Substitutions in a minibinder for a TerB family protein

The target is a TerB family tellurite resistance protein from Runella sp. SP2.

Target sequence: MFNGCIEVRWGESLLALSFYNKTNMRMSPYIFSGLGSAAYALIKADGQERSLDSLSARYILLEQKPHGIQAINTFLLREHHNSTTEEAYHFAMDCFRKHRGKLTPEVKSKLLTVMEQIMEADNRISPREINFMEKFKDDLEKF

Starting binder sequence: DIEVRIRIPDDDDEETRFVIIIFAILELMARVLSDFFDFDDIEDFLTEMTEEQIEAVLNGKPLTFTIDGIDIEITYEGNSLTMRLTRQ

Predicted structure:
């Protein structure tokens, strides 16, 4: 990957990109499926009109690398099945539990950050959402 | 044989259209598959889907798979997204 005269600078950029891709590929797509189901559960637990909330969640989930597609697929599937909050939350926790070897502190922090982004995107933060996020954080720490 | 077709508007810039088409593919899959299969039956398939497969569909390569003896084909052509389900 090196070029003669400027390989050190180029190599550092290419190496960083290469390690970036490898690190992202180690994250489990099942963790992202869990994230999508948890995002659905958060929105469902709020009990508000979901049209605007769902759109924001879809956009935020799609942007997540490397497996944002898996997150949004699971979110949409939950919506079309009209799953209960409990079903979606339990699925998310099962995904995290089964893949706990991949739940580094960095990954857990990312999951929390994305869920907070979804909660905050609505310009309304309800007590139900706050309670949900406290439970989510506590449960996620058990893995 | 079942066929579902969605037409994609072509009046947005390329980046916006790319995002819209991705959402349309994902929405079509979730809606149609949820009518025929339980969540547990298709979750593993959706977990294995990659961005490369979605991009390939946008470039004219069909996405095909089989669930419970039903062949599923997703194609994108002429701003039209088509999903075809065929019983084996």
């Amino acid at each position: 990957m090196f070029n003669g005269c400027i390989e050190v600078r180029w190599g550092e950029s290419l190496l960083a990109l290469s390690f970036y891709n490898k690190t992202n590929m180690r994250m489990s797509p099942y963790i992202f499926s869990g994230l999508g189901s948890a995002a659905y559960a958060l929105i469902k637990a709020d009990g508000q009109e979901r049209s605007l909330d769902s759109l924001s969640a879809r956009y935020i989930l799609l942007e997540q690398k490397p497996h944002g597609i898996q997150a949004i697929n699971t979110f949409l599937l939950r919506e079309h099945h009209n799953s209960t909050t409990e079903e979606a939350y339990h699925f998310a926790m099962d995904c995290f539990r089964k893949h706990r070897g991949k739940l580094t502190p960095e990954v857990k922090s990312k999951l929390l950050t994305v869920m907070e982004q979804i909660m905050e995107a609505d310009n309304r933060i309800s007590p139900r959402e706050i309670n949900f996020m406290e439970k989510f954080k506590d449960d996620l720490e058990k893995f | 044989d079942i066929e579902v077709r969605i037409r994609i508007p072509d009046d947005d810039d390329e980046e916006t259209r790319f995002v819209i088409i991705i959402f349309a593919i994902l929405e079509l899959m979730a809606r149609v598959l949820s009518d025929f299969f339980d969540f547990d039956d298709i979750e593993d398939f959706l977990t294995e889907m990659t961005e490369e497969q979605i991009e390939a569909v946008l470039n004219g390569k069909p996405l095909t798979f089989t669930i419970d003896g039903i062949d599923i084909e997703i194609t994108y052509e002429g701003n039209s997204l088509t999903m075809r389900l065929t019983r084996q």

All structures and binding outcomes here are computed predictions, and none has been checked by experiment.

Problem. The first trial makes Phe23Leu/Met49Ile in the starting binder, which is the current lead. Phe23 lies against the target's Arg58, Tyr59, Leu62 and Ile72, and the backbone of Met49 hydrogen-bonds to target Gln70. Is binding predicted to drop?

Solution. Yes, it is predicted to drop, and no reliable bound arrangement emerges. Isoleucine branches close to the backbone and might strain the loop at 49, but the two substitutions cannot be judged separately here.

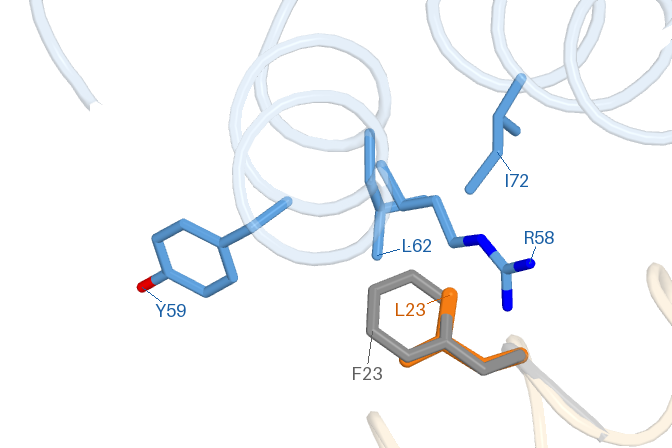
Phe23Leu beside target Arg58, Tyr59, Leu62 and Ile72, with the old side chain gray, the new one orange and target residues blue. Here and below, any dashes link polar atoms that lie close in one sampled model; the description keeps to bonds found in a majority of the models.

Problem. Ala30, in the binder's first helix, touches the target's Leu76 and His80. Thr47, in the second helix, touches target Tyr30. Where does Ala30Glu/Thr47Tyr land relative to the current lead?

Solution. Below it in predicted binding, with the binder's placement uncertain. Glutamate may bury a charge against the target's leucine, or tyrosine may be too bulky at 47.

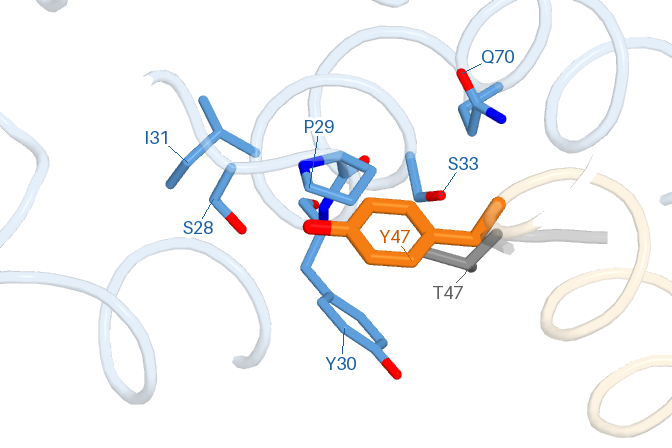
Thr47Tyr near target Pro29, Tyr30 and Gln70.

Problem. Binder Leu26 rests on the target's Ile69 and Ile72, and binder Arg31 on its His80. What is the expected outcome of Leu26Tyr/Arg31Tyr?

Solution. Binding is likely impaired, and the model settles on no dependable complex. Two rigid rings on the first helix may be more than this surface can accommodate, though either alone could be responsible.

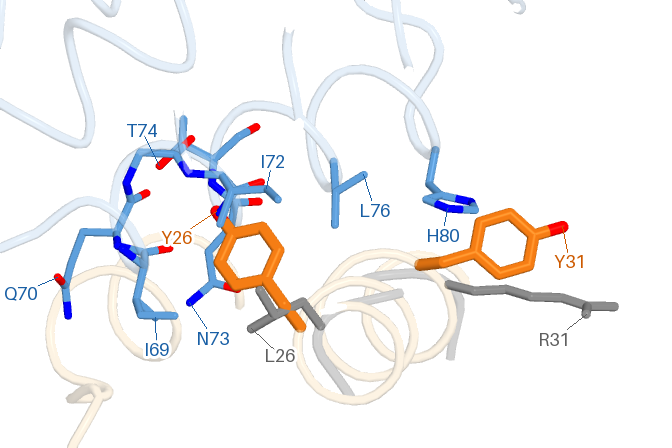
Leu26Tyr/Arg31Tyr near target Ile69, Ile72, Leu76 and His80.

Problem. Binder Glu43 touches the target's Phe91, while Leu63, on a binder strand, has no lasting target contact. Is Glu43Asn/Leu63Met predicted to compromise binding?

Solution. No, it is predicted to strengthen it, and this becomes the current lead. Asn43 hydrogen-bonds to target Ser33 and Thr74 and touches Leu77, while Met63 stays off the interface. The binder shifts, bringing its Phe18 onto target Trp10 and moving its Leu26 to target Leu76. A short, neutral amide plausibly suits those hydroxyls, although Asn43 is not tested alone.

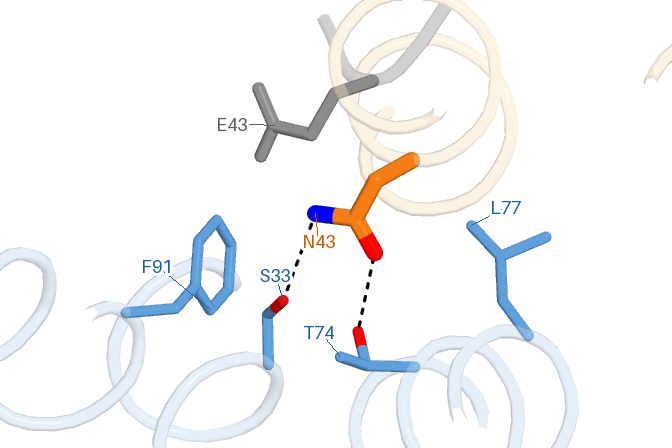
Glu43Asn with target Ser33, Thr74, Leu77 and Phe91.

Problem. Binder Phe18 now meets the target's Trp10, and binder Glu48 hydrogen-bonds to its Tyr30. If Phe18Val/Glu48Tyr is introduced, is binding predicted to drop?

Solution. Yes, it is predicted to drop sharply, leaving no convincing complex. Valine may be too short to reach the tryptophan, and tyrosine removes a carboxylate that can accept a hydrogen bond. Either could matter.

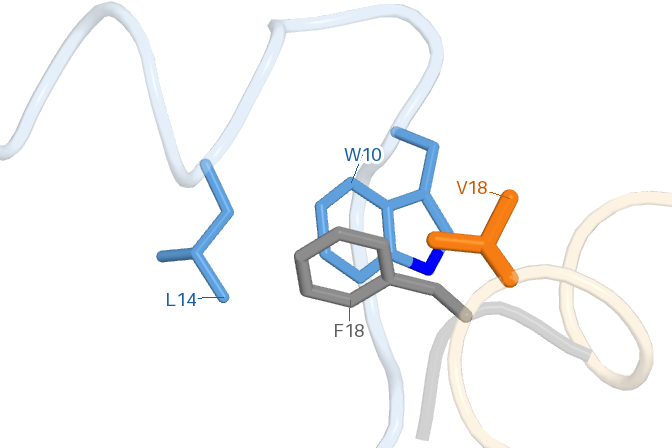
Phe18Val near target Trp10 and Leu14.

Problem. Binder Thr47 sits against the target's Pro29, Tyr30 and Gln70, bonding to Gln70 through its backbone. Glu51, in the third helix, touches target Ile69. Where does Thr47Asn/Glu51Pro land?

Solution. Far below the current lead in predicted binding, with no trustworthy placement. Proline may distort the third helix, and asparagine may be too polar for the target's proline and tyrosine rings.

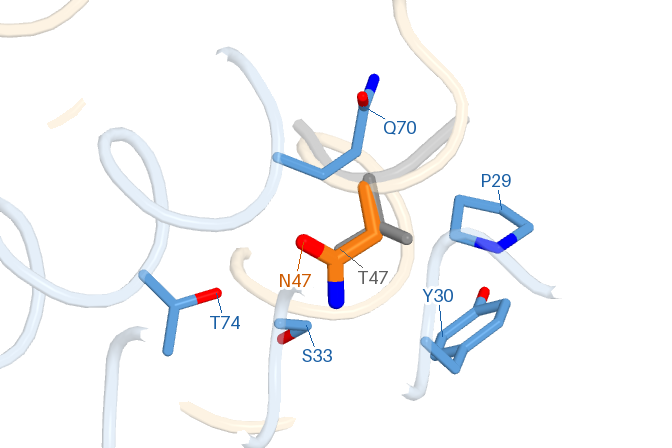
Thr47Asn near target Pro29, Tyr30 and Gln70.

Problem. Binder Val19 contacts the target's Tyr59 and Leu62. What is the expected outcome of Val19Ile?

Solution. Binding is likely comparable, so the current lead stays. Ile19 keeps target Leu62 but loses Tyr59, and the binder moves, taking its Phe18 off target Trp10. The extra carbon seems to rearrange the packing without improving it.

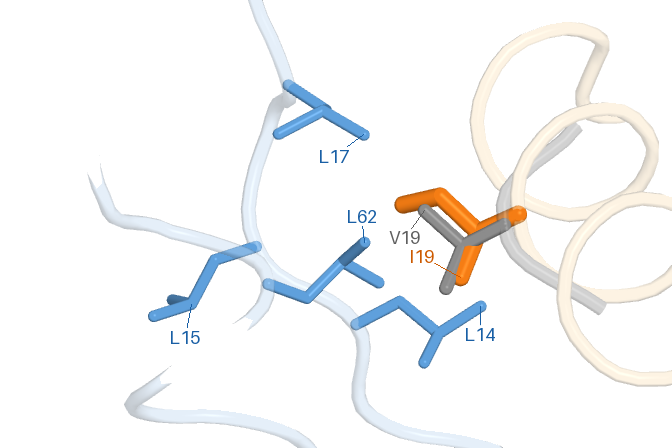
Val19Ile near target Leu14, Leu15 and Leu62.

Problem. Binder Ala30 touches the target's His80, and binder Phe39 nestles among its Leu77, Arg78, His81 and Phe91. Is Ala30Phe/Phe39Ser predicted to compromise binding?

Solution. Yes, severely: the prediction no longer places the binder reliably. Serine would leave the space around the Phe39 ring largely empty, while phenylalanine may overfill position 30.

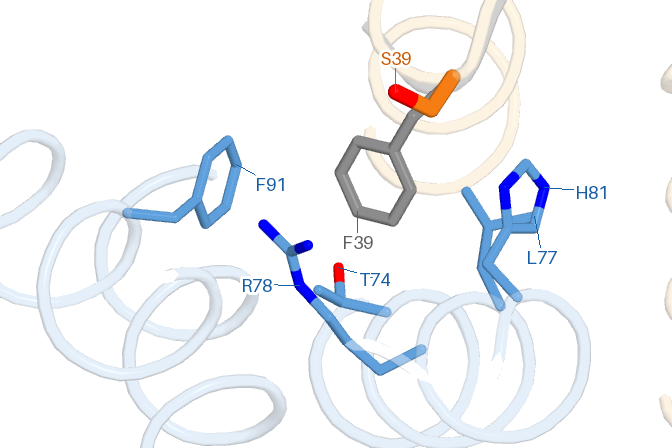
Phe39Ser near target Leu77, Arg78, His81 and Phe91.

Problem. In the current lead, Phe23 contacts the target's Arg58 and Ile72. If Phe23Leu is introduced alone, is binding predicted to drop?

Solution. No, it is predicted to rise, and the substitution is kept. Leu23 meets target Tyr59 and Leu62. Binder Ile22 gains target Leu62 and binder Ala30 gains Leu76, though binder Leu26 loses Leu76. The smaller hydrophobic side chain may seat the helix better. This casts suspicion on Met49Ile in the first trial, although the surrounding design differs.

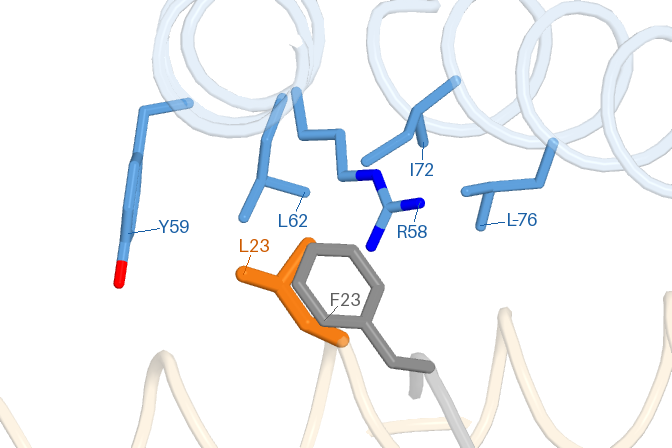
Phe23Leu with target Arg58, Tyr59, Leu62 and Ile72.

Problem. Binder Glu27 forms a salt bridge with the target's Arg58, and binder Ile54 leans on its Ile69. Where does Glu27Gln/Ile54Lys land?

Solution. Far below the current lead in predicted binding, with no well-defined complex. Glutamine cannot supply the negative charge for the salt bridge, and lysine brings a charge to a hydrophobic contact. Their shares of the loss are unknown.

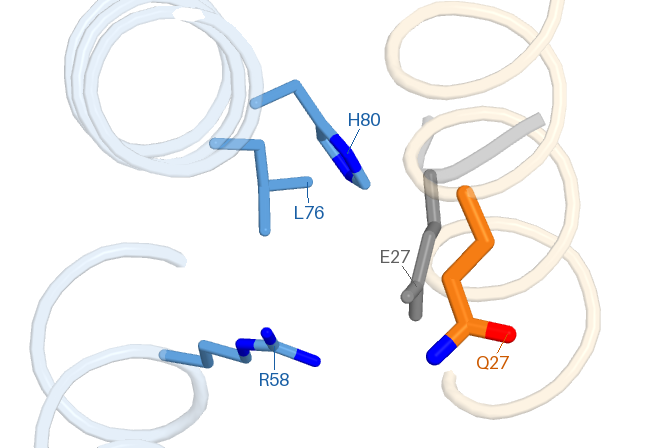
Glu27Gln near target Arg58, Leu76 and His80.

Problem. Binder Val19 touches the target's Tyr59, and binder Ala30 its Leu76 and Leu77. What is the expected outcome of Val19Ile/Ala30Ile?

Solution. Binding is likely improved, and both are carried forward. Ile19 adds target Leu62, Ile30 adds His80, and binder Leu26 settles against target Asn73 and Leu76. Isoleucine at 30 plausibly fills space that alanine leaves open beside the leucines. Val19Ile alone was neutral, which points toward Ile30, but that was in an earlier design.

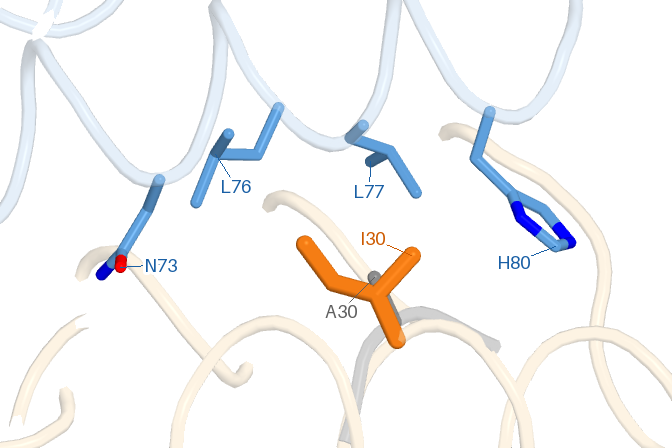
Ala30Ile with target Leu76, Leu77 and His80.

Problem. Binder Ile22 only grazes the target's Ile69, while binder Thr47 still meets its Pro29, Tyr30 and Gln70. Is Ile22Leu/Thr47Val predicted to compromise binding?

Solution. No, predicted binding stays about level, and neither is adopted. Leu22 reaches target Leu62. Val47 keeps target Pro29, Tyr30 and the backbone bond to Gln70, but binder Glu48 loses its hydrogen bond to Tyr30. Gains and losses may cancel.

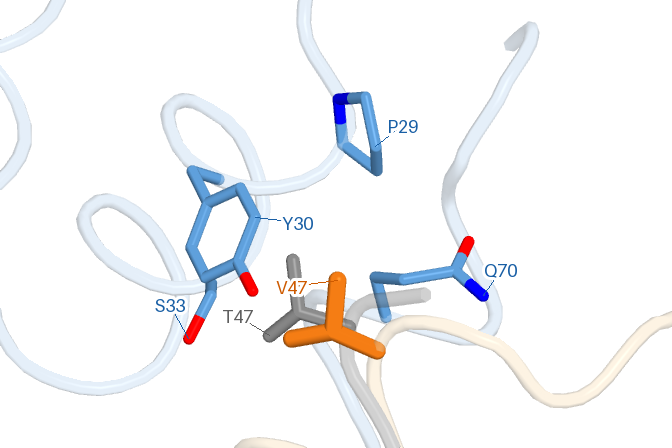
Thr47Val with target Pro29, Tyr30 and Gln70.

Problem. Binder Ser34 lightly brushes the target's Leu77, His80 and His81. If Ser34Gly is introduced, is binding predicted to drop?

Solution. Yes, it is predicted to drop steeply. Gly34 only skims target His80, the binder shifts, and its Arg31 leaves that histidine. Such light contacts hardly explain so large an effect; glycine may loosen the first helix.

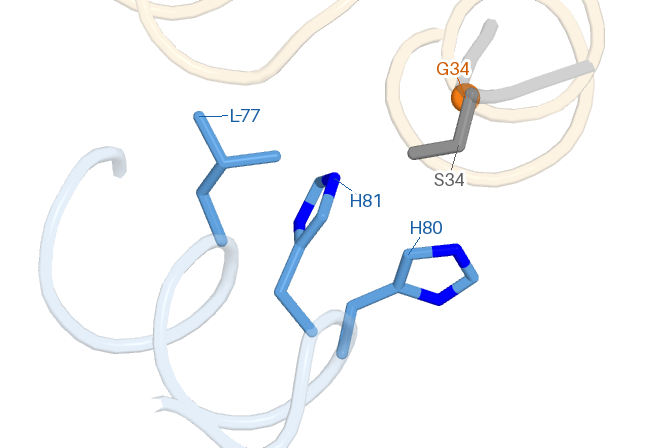
Ser34Gly near target Leu77, His80 and His81.

Problem. Thr50, in a binder loop, has no persistent contact with the target. Where does Thr50Asn land?

Solution. On par with the current lead in predicted binding, and it is not kept. Asn50 also stays clear of the target. Binder Asn43 gains packing against target Thr74 while binder Ile54 loses Ile69, perhaps an even trade.

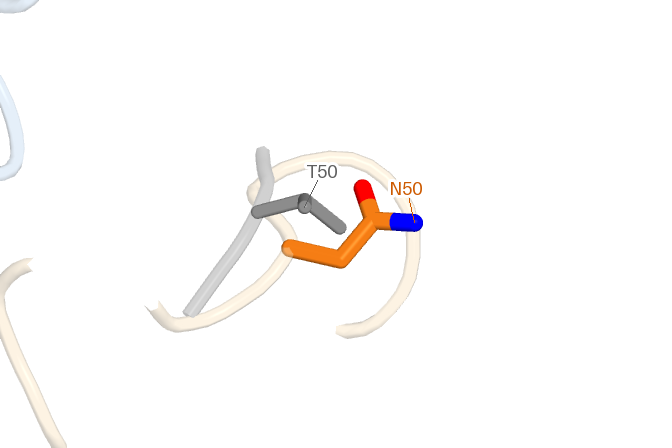
Thr50Asn, with no target residue near enough to show.

Problem. Binder Phe39 remains among the target's Leu77, Arg78, His81 and Phe91, and binder Glu51 against its Ile69. What is the expected outcome of Phe39Tyr/Glu51Asp?

Solution. Binding is likely much impaired, and no credible complex is found. The added hydroxyl may not fit at 39, or the shorter aspartate may pack poorly on the target's isoleucine. Even conservative substitutions can be costly together.

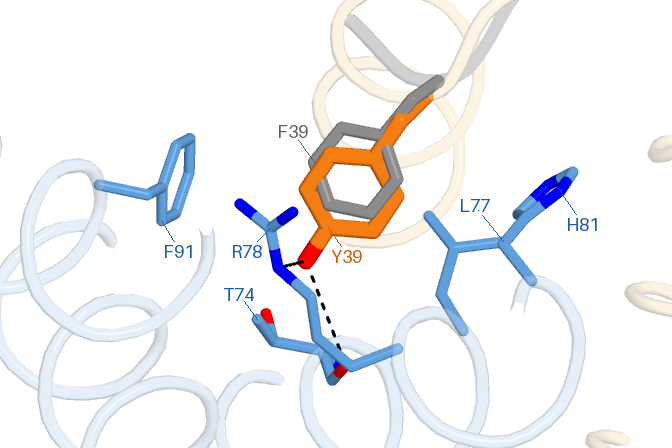
Phe39Tyr near target Leu77, Arg78, His81 and Phe91.

Problem. Binder Thr47 touches the target's Pro29, Tyr30 and Gln70, and both it and Met49 make backbone hydrogen bonds to Gln70. Is Thr47Val/Met49Val predicted to compromise binding?

Solution. Yes, predicted binding weakens. Val47 preserves threonine's contacts, but Val49 loses its bond and only brushes target Ile69. The binder shifts, and a new salt bridge from its Glu51 to target Lys65 does not compensate. As with isoleucine earlier, branching near the backbone at 49 may disturb the loop.

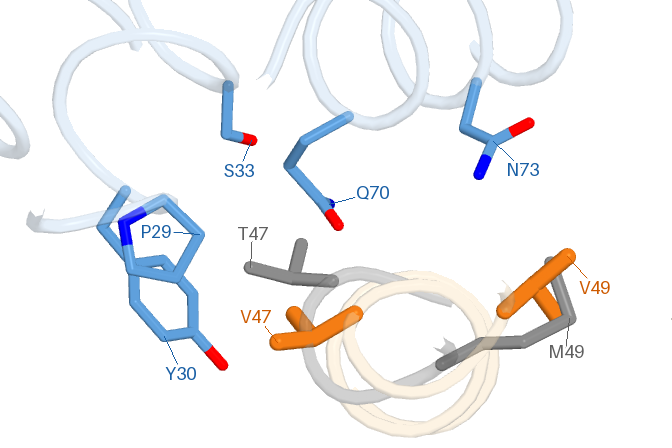
Thr47Val/Met49Val near target Pro29, Tyr30, Gln70 and Asn73.

Problem. Binder Thr47 has those same contacts, while Gly60, in a loop, has no steady target partner. If Thr47Val/Gly60Glu is introduced, is binding predicted to drop?

Solution. No, it is predicted to rise, making this the current lead. Val47 holds target Pro29 and Tyr30 and the backbone bond to Gln70, and Glu60 stays off the interface. The binder shifts, with its Ile22 replacing its Ile19 on target Leu62. The contacts do not explain the gain, and given Thr47Val's mixed results, neither substitution earns sole credit.

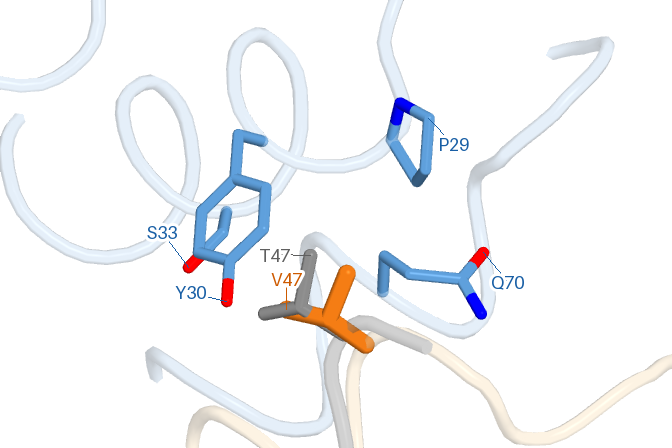
Thr47Val with target Pro29, Tyr30 and Gln70.

Problem. Binder Thr50 still has no lasting target contact. Where does Thr50Asn land relative to the current lead now?

Solution. Below it in predicted binding. Asn50 again finds no partner, but the binder shifts and its Ile54 gains target Ile69. These contacts leave the decline unexplained. A substitution that is neutral in one design need not be neutral in a close relative.

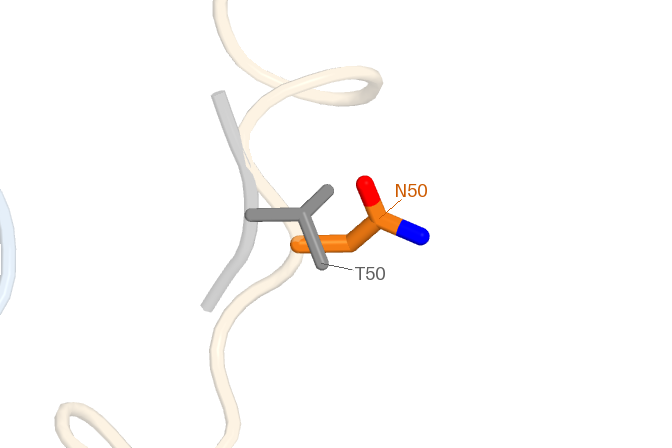
Thr50Asn, with no target residue within the close-up's range.

Problem. Binder Leu26 lies against the target's Asn73 and Leu76, and binder Phe36 makes no stable target contact. What is the expected outcome of Leu26Gly/Phe36Asp?

Solution. Binding is likely greatly impaired. Gly26 scarcely reaches target Asn73, and Asp36 finds no partner. The binder shifts, and its Ile19, Ile22 and Leu23 lose target Tyr59, Leu62 and Ile72, respectively. Glycine probably leaves a gap and weakens the helix, though Phe36Asp could also unsettle the fold.

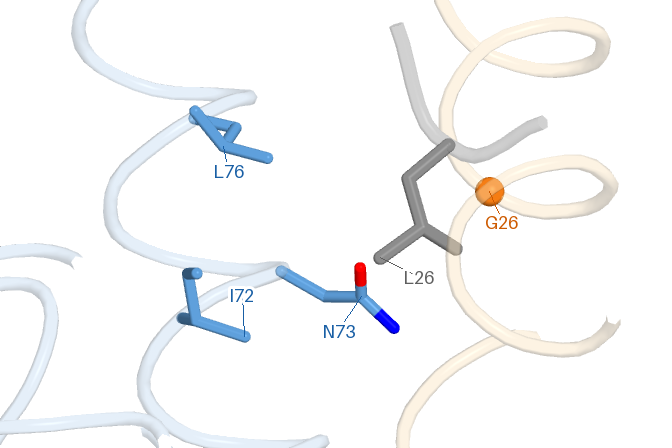
Leu26Gly near target Ile72, Asn73 and Leu76.

The best design overall carries Val19Ile/Phe23Leu/Ala30Ile/Glu43Asn/Thr47Val/Gly60Glu/Leu63Met. It is predicted to bind far better than the starting binder, with a confidently modelled interface.

Final binder sequence: DIEVRIRIPDDDDEETRFIIIILAILELMIRVLSDFFDFDDINDFLVEMTEEQIEAVLNEKPMTFTIDGIDIEITYEGNSLTMRLTRQ

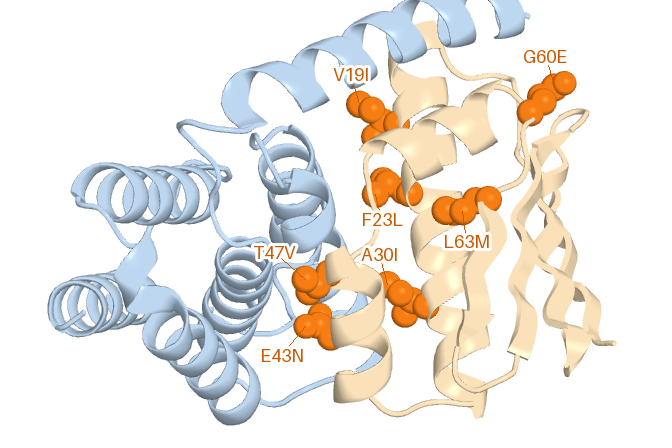
The final complex, with the target pale blue, the binder pale orange and side chains that differ from the start as orange spheres.

The predictions favor medium-sized aliphatic side chains along the binder's first helix. Ile19, Ile22, Leu23, Leu26 and Ile30 cover the target's Tyr59, Leu62, Ile72, Leu76 and Leu77. Beside them, a negative charge at binder position 27 pairs with target Arg58, and binder Ser34 hydrogen-bonds to target His81.

On the second helix, they favor phenylalanine at 39 against the target's Leu77, Arg78 and His81, a short amide at 43 for its Ser33 and Thr74, and a compact valine or threonine at 47 against its Pro29 and Tyr30. The backbones of binder Val47 and Met49 hold target Gln70.

The predictions disfavor glycine at binder position 34 most clearly, since it is tested alone. Paired substitutions also caution against glycine or tyrosine at 26, glutamate or phenylalanine at 30, removing the charge at 27, replacing Phe39, tyrosine or asparagine at 47, valine or isoleucine at 49, and proline or aspartate at 51.